Interviewer: A tryptophan on a loop of the target, a CENP-V/GFA domain-containing protein, meets the last helix of our minibinder. The target reads: MSERNLPMQGGCRCGQVRLKVSAPPLLTMACHCTGCQKMTASAYSLSAAIPSEGFEVTKGEPVIGGLHGVTKHYFCPHCMSWMFTRPEGMDWFVNLRVTMLDDASWFTPFIETWTSEKLAFAETGAMHSYAALPEMQAYEGLVKEYMGRE

The starting binder reads: MLSLKDLLGPSSWELLEDFQERHPGNSGGNSAIRFVERFDADPENDKEDYQLALIAIYRFLRQEIRKARR

Backbone model:
């Protein structure tokens, strides 16, 4: 995804909450863990890590819900679309639930995590696969590789 | 049982501690240490949350430590 596709706009299923993305993602991800399967009623969650300076809620008031600790999951209060997640207190990026975008046709997960818990049929096409998580030291290289492909 | 501090590893943890020591008035550095401690004390965190936390700390370390060297 390049700066040519920006800004991107999105919203929840019912349209009451809207958002705008004005910066390119740092990474795109699929998470296979069983928690994500339950939250999505699907095989995995799909997300893009967006720099906070490039993320804005433009209409409505999302609410905190789901299972949450110091990372907060945000939902539309009417349709319960899971829209984004913030690591509160460390708000350098927003984890956007990418299918909230009006046009998500550009999206491919670059990395996939928790494949140890994936449903057997679920194939993502991700470039990098992790049974659990990348090592902390891997993130600089992963971000550079992802953004260099744009 | 996963621990965010263990996943960061001693090198990354030492960078956070060193930054806080060198910049005791920097609220971002203080927030990062508190975030890790709060995260590991909270039983509600799930597996995806660990990656989000790692990315947040990676971004803090890259941005704030680079700014402090200028």
């Amino acid at each position: 995804m390049s700066e040519r596709n920006l800004p991107m706009q999105g919203g929840c299923r019912c349209g009451q909450v809207r958002l705008k993305v004005s910066a390119p993602p740092l990474l795109t991800m699929a998470c296979h863990c069983t928690g994500c399967q339950k939250m999505t009623a699907s095989a995995y969650s799909l997300s893009a890590a967006i720099p906070s300076e490039g993320f804005e809620v433009t209409k409505g008031e999302p609410v905190i819900g789901g299972l949450h600790g110091v990372t907060k999951h945000y939902f539309c209060p009417h349709c319960m679309s899971w829209m984004f997640t913030r690591p509160e207190g460390m708000d350098w990026f927003v984890n956007l639930r990418v299918t909230m975008l009006d046009d998500a046709s550009w999206f491919t997960p670059f990395i996939e995590t928790w494949t140890s818990e994936k449903l057997a049929f679920a194939e993502t096409g991700a470039m990098h696969s992790y049974a659990a998580l990348p090592e902390m030291q891997a993130y600089e290289g992963l971000v550079k590789e992802y953004m260099g492909r744009e | 049982m996963l621990s965010l501090k263990d996943l960061l590893g001693p090198s990354s943890w030492e960078l956070l501690e060193d930054f806080q020591e060198r910049h005791p008035g920097n609220s971002g550095g203080n927030s990062a240490i508190r975030f890790v401690e709060r995260f590991d004390a909270d039983p509600e965190n799930d597996k995806e949350d660990y990656q989000l936390a790692l990315i947040a700390i990676y971004r803090f370390l890259r941005q704030e430590i680079r700014k402090a060297r200028r």

Designer: Every structure and binding outcome here is a computer prediction, with nothing measured. Each change is to the binder and is judged against the current lead; the partners we name are the target's.

Interviewer: The first round is E48Y, in helix 4. The glutamate touches C31 and C36, hydrogen-bonds to S45 and forms a salt bridge with R97. Is the binder likely to get stickier?

Designer: No, it is predicted to be far less sticky. Tyrosine reaches W82 and hydrogen-bonds to H73 and the L67 backbone, but loses S45 and R97. A neutral ring probably cannot replace that charge pairing.

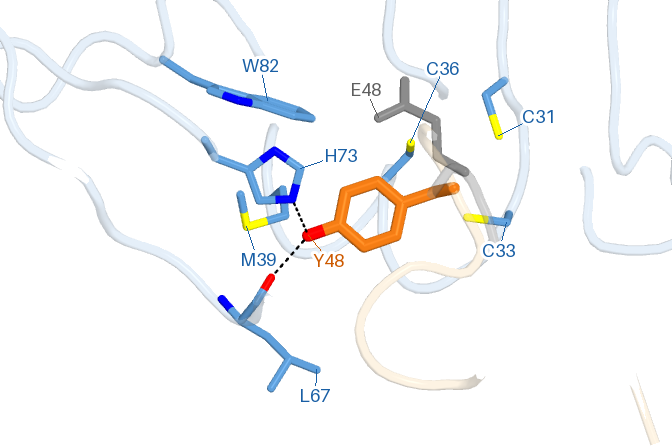
E48Y near target C31, C36, H73 and W82, with the old side chain gray, the new one orange and the target's residues blue. Here and below, any dashes link polar atoms that lie close in one sampled model; only those that persist from model to model count as bonds in the text.

Interviewer: How would I55P change engagement? This helix 4 isoleucine rests against M29, F93 and Y139.

Designer: Predicted engagement weakens sharply, and no reliable bound arrangement emerges. Proline lacks the backbone hydrogen a helix needs, so it may distort helix 4 as well as shrinking a hydrophobic contact.

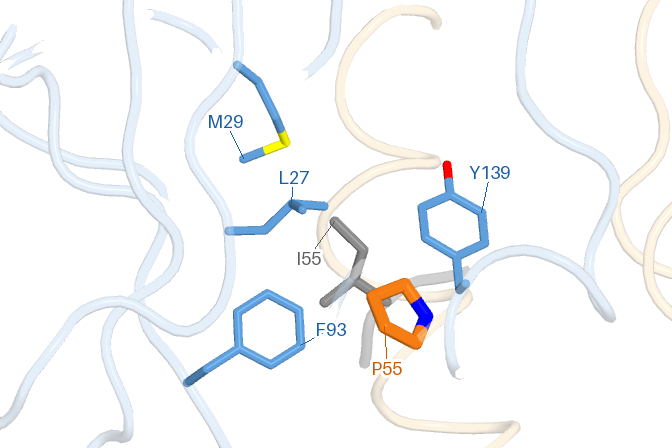
I55P with target M29, F93 and Y139.

Interviewer: Can K47P/E48Y be regarded as beneficial? E48 has its S45 and R97 links, while neighboring K47 touches C33 and W114 and pairs with E117.

Designer: No, it is modelled as very detrimental. Proline keeps C33 and W114, and tyrosine hydrogen-bonds to N95 and R97, but both salt bridges disappear. E48Y already fares badly alone, so proline's share is unclear.

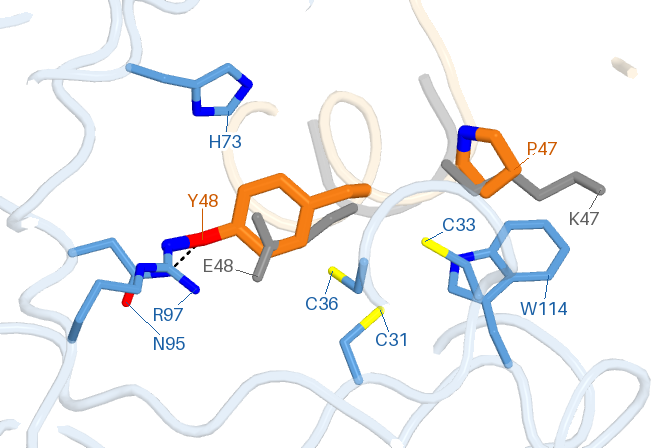
K47P/E48Y with target C33, N95, R97 and W114.

Interviewer: Does L7D/K47L make it stickier? L7, in helix 1, only grazes L133 and M136, and K47 has that E117 bridge.

Designer: No, likely far less sticky, and the model cannot place the binder with confidence. Losing the lysine's charge could be responsible, as could putting aspartate beside hydrophobic residues.

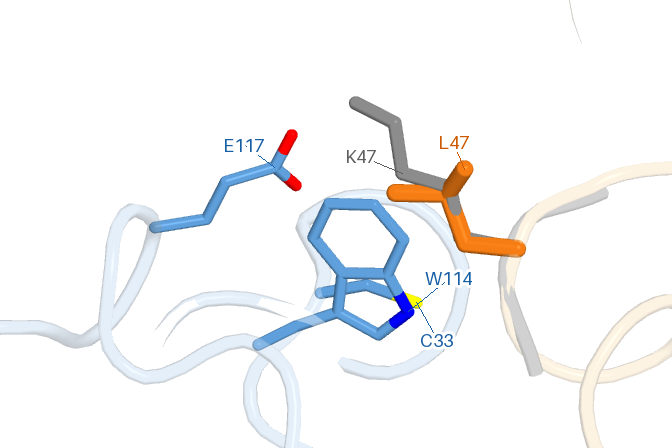
K47L with target C33, W114 and E117.

Interviewer: What does A32F/D49M do to engagement? A32, in helix 3, touches M90, and D49, in helix 4, hydrogen-bonds to T71.

Designer: It weakens predicted engagement. Phenylalanine adds W92, and methionine adds T85 and P87 but drops the hydrogen bond. Binder L52 also loses T85 and F93, so the extra bulk may disturb existing packing.

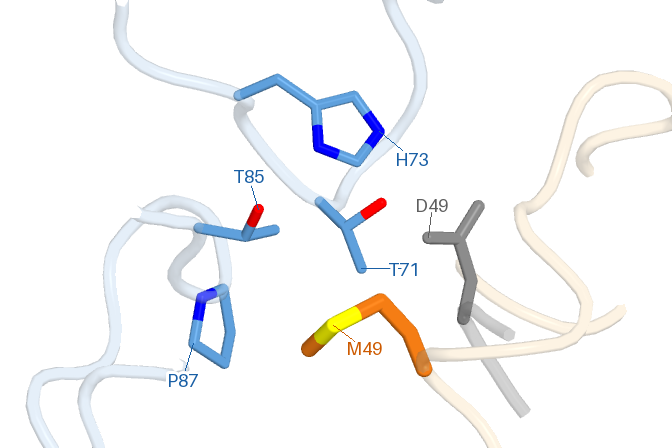
D49M with target T71, T85 and P87.

Interviewer: Is L7Y/D49Y beneficial? It replaces the leucine skimming L133 and M136, and the aspartate bonded to T71.

Designer: No, the prediction is strongly detrimental. Y7 lies against L133 and makes a backbone hydrogen bond with M136, while Y49 touches T71 without bonding. Position 49 may have little room, though this pair cannot establish that.

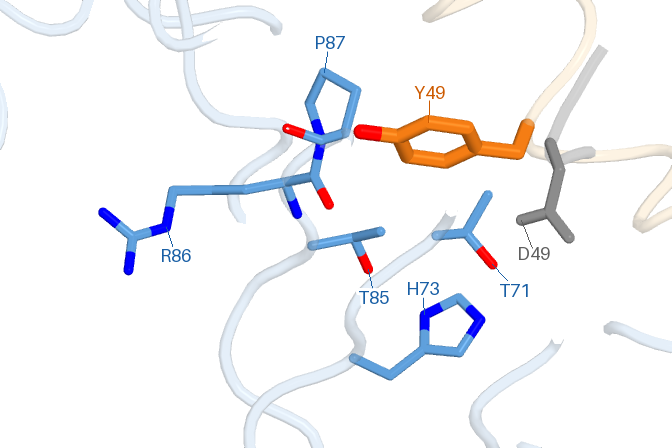
D49Y with target T71, H73, T85 and P87.

Interviewer: Is R59I likely to be stickier? This helix 4 arginine touches L26 and W92, bonds to the W92 backbone and pairs with the target's E53.

Designer: Yes, likely stickier, and it becomes the current lead. Isoleucine gives up both polar links, keeps L26 and W92, and adds F93; binder A56 now bonds to the W92 backbone. This hydrophobic patch seems to prefer a compact, nonpolar partner.

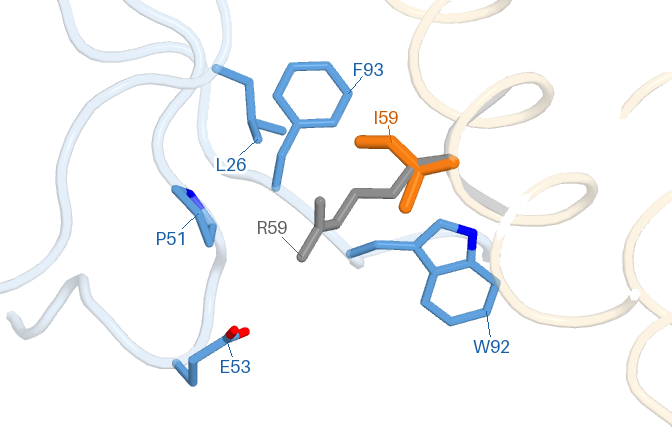
R59I with target L26, E53, W92 and F93.

Interviewer: How would Q51Y/Y58I, both in helix 4, affect engagement? Q51 touches M29 and hydrogen-bonds to Y139, while Y58 lies along Y139, E140 and V143.

Designer: Computed engagement falls steeply. Y51 adds L27 but loses the hydrogen bond, and I58 trades E140 and V143 for M136. Either could loosen the hold on the target's helix.

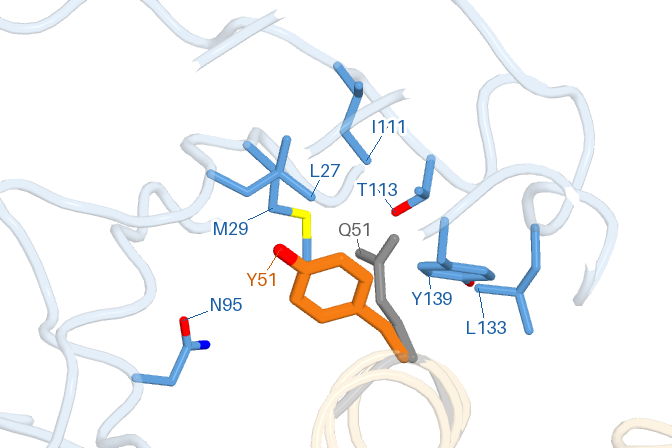
Q51Y with target L27, M29 and Y139.

Interviewer: Would A56Y be beneficial? That helix 4 alanine touches P87 and bonds through its backbone to W92.

Designer: No, it is predicted to be detrimental. Tyrosine contacts P87 and the stretch from M90 to F93, bonding to the M90 and D91 backbones. Those gains don't explain the decline; perhaps the loop fits a small residue more comfortably.

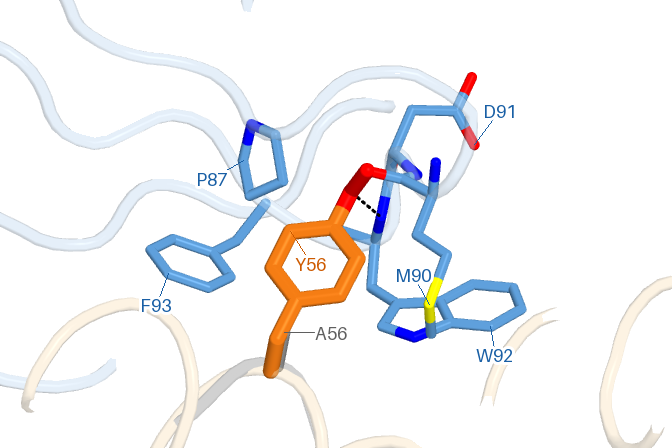
A56Y with target P87, M90, D91, W92 and F93.

Interviewer: Is K47W/Y58M stickier? K47 sits by C33 and W114 and pairs with E117, and Y58 covers Y139, E140 and V143.

Designer: No, likely less sticky. Tryptophan keeps C33 and W114 but offers E117 only a hydrogen bond, and methionine loses V143. The missing charge or the reduced coverage could account for it.

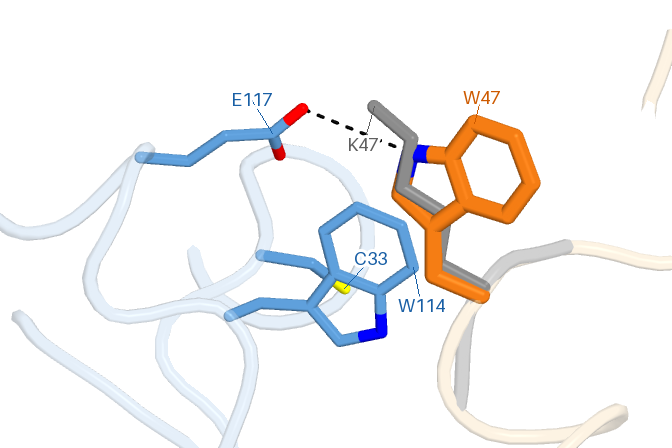
K47W with target C33, W114 and E117.

Interviewer: How does D42Y/E44Q alter engagement? In the loop before helix 4, D42 touches G69 and E44 touches L67.

Designer: Predicted engagement is about unchanged. Tyrosine adds packing and a backbone hydrogen bond at H68, and glutamine stays on L67. Binder N45 loses its bond to V70, which may offset the gain.

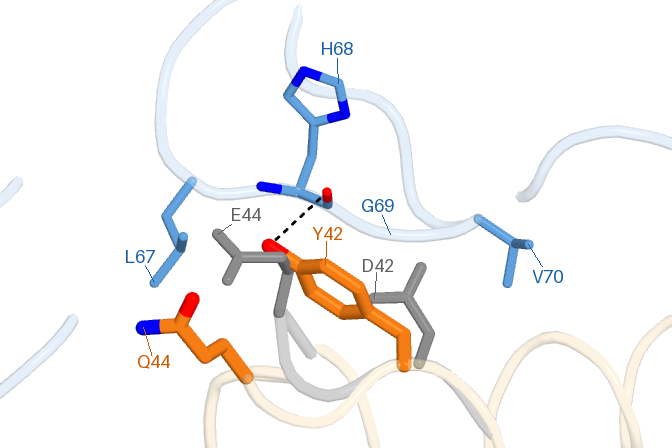
D42Y/E44Q with target L67, H68, G69 and V70.

Interviewer: Can Q63N be called beneficial? The glutamine, late in helix 4, just brushes W92.

Designer: No, it looks inconsequential in the prediction. The shorter asparagine has no lasting partner, but there was probably little to lose.

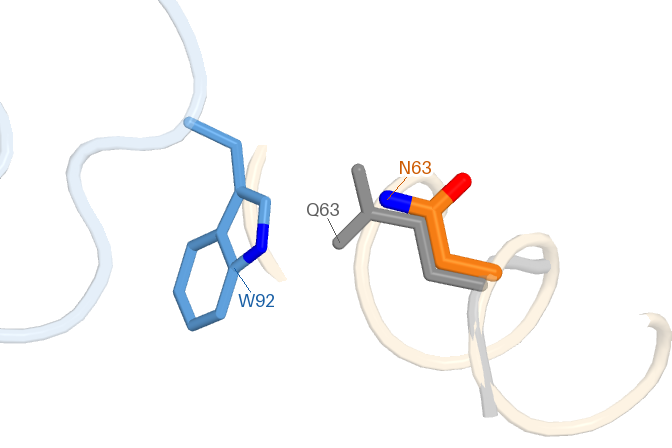
Q63N with target W92.

Interviewer: Would R38K add stickiness? In the current lead, this helix 3 arginine makes only glancing contact with V70, E88 and G89.

Designer: No, it is likely about the same. Lysine settles against V70, and a similarly long, positive side chain presumably serves equally well.

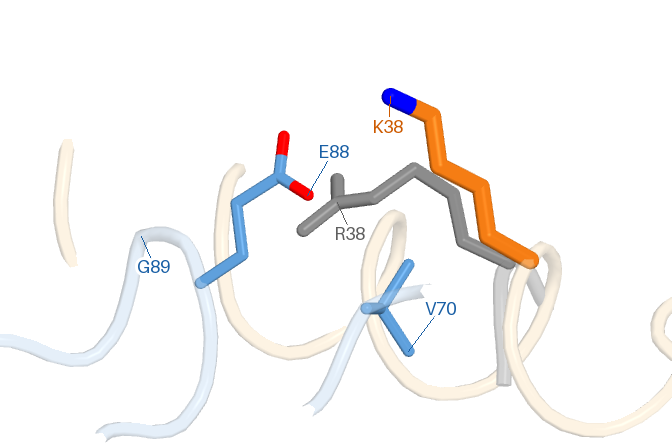
R38K with target V70, E88 and G89.

Interviewer: How would L7M/F35V shift engagement? L7 is on the fringe of L133 and M136, and F35, in helix 3, covers V70, P87 and M90.

Designer: Modelled engagement stays roughly level. Methionine meets L133, and valine keeps V70 and M90 but loses P87. The full ring appears dispensable, at least in this pairing.

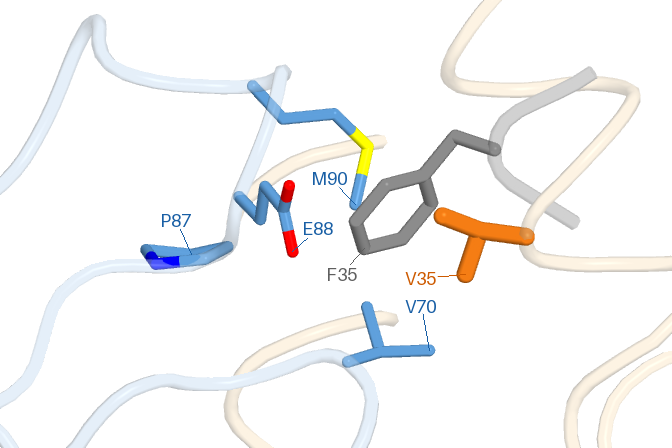
F35V with target V70, P87 and M90.

Interviewer: Is G28R/E44I beneficial? G28, in helix 3, has no regular partner, and E44 touches L67 from its loop.

Designer: Yes, it is predicted to be beneficial and becomes the current lead, keeping R59I. Arginine pairs with D91 and leans on W92, while isoleucine spreads across L67, H68 and G69. Binder R38 also pairs with E88, though D49 loses its hydrogen bond to T71. Both charge matching and nonpolar packing plausibly help, and neither change can claim sole credit.

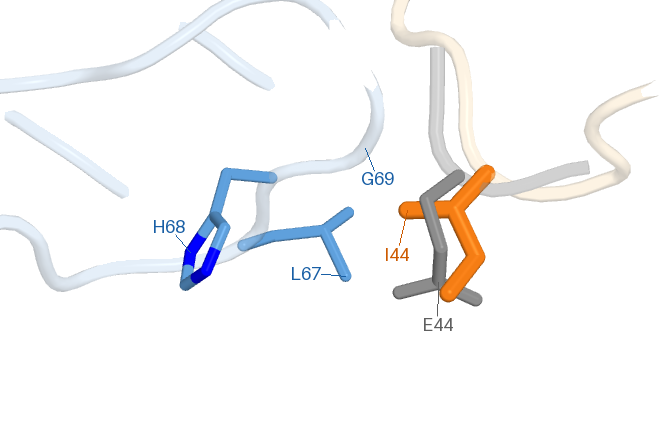
E44I with target L67, H68 and G69.

Interviewer: Is S27R likely to be stickier? This helix 3 serine makes no consistent contact.

Designer: No, likely about unchanged. The arginine forms a salt bridge with D91, but binder R28 already supplies one, so another may be redundant.

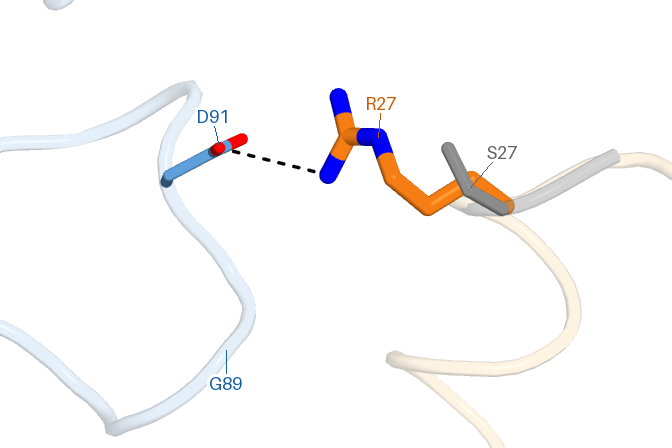
S27R with target G89 and D91.

Interviewer: What does L7Y alone do to engagement? The leucine still only skirts L133 and M136.

Designer: It leaves predicted engagement much as it was, with tyrosine resting on L133. That suggests D49Y caused the drop with L7Y/D49Y, although the lead was different then.

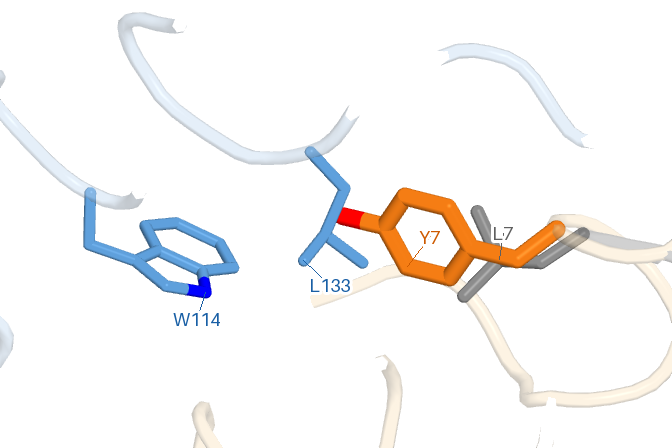
L7Y with target W114 and L133.

Interviewer: Which design comes out best overall?

Designer: The one carrying G28R/E44I/R59I, with a confidently modelled interface and predicted binding far better than the start: MLSLKDLLGPSSWELLEDFQERHPGNSRGNSAIRFVERFDADPINDKEDYQLALIAIYIFLRQEIRKARR

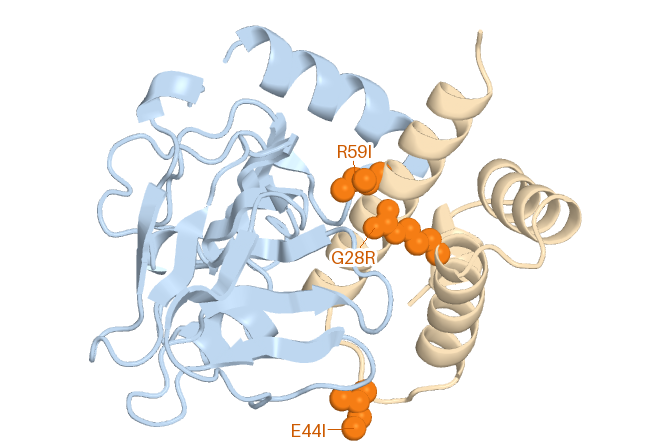
The whole final complex, with the target pale blue, the binder pale orange and side chains that differ from the start as orange spheres.

Interviewer: So what does this target want from a binder?

Designer: The predictions favor an unbroken helix 4 with a hydrophobic face: binder L52 and I55 against the strands around F93, a small residue at 56, and isoleucine at 59 against L26, W92 and F93. They also favor keeping glutamate at 48 for R97. Lysine at 47 for E117, glutamine at 51 and tyrosine at 58 by Y139, and a compact aspartate at 49 look worth keeping too, though that evidence comes from paired changes.

At the edges, they favor arginine at 28 for D91 together with isoleucine at 44 for the L67 loop. They argue against proline at 55, tyrosine at 48 or 56, and probably bulk at 49. Extra contacts alone do not ensure better predicted binding.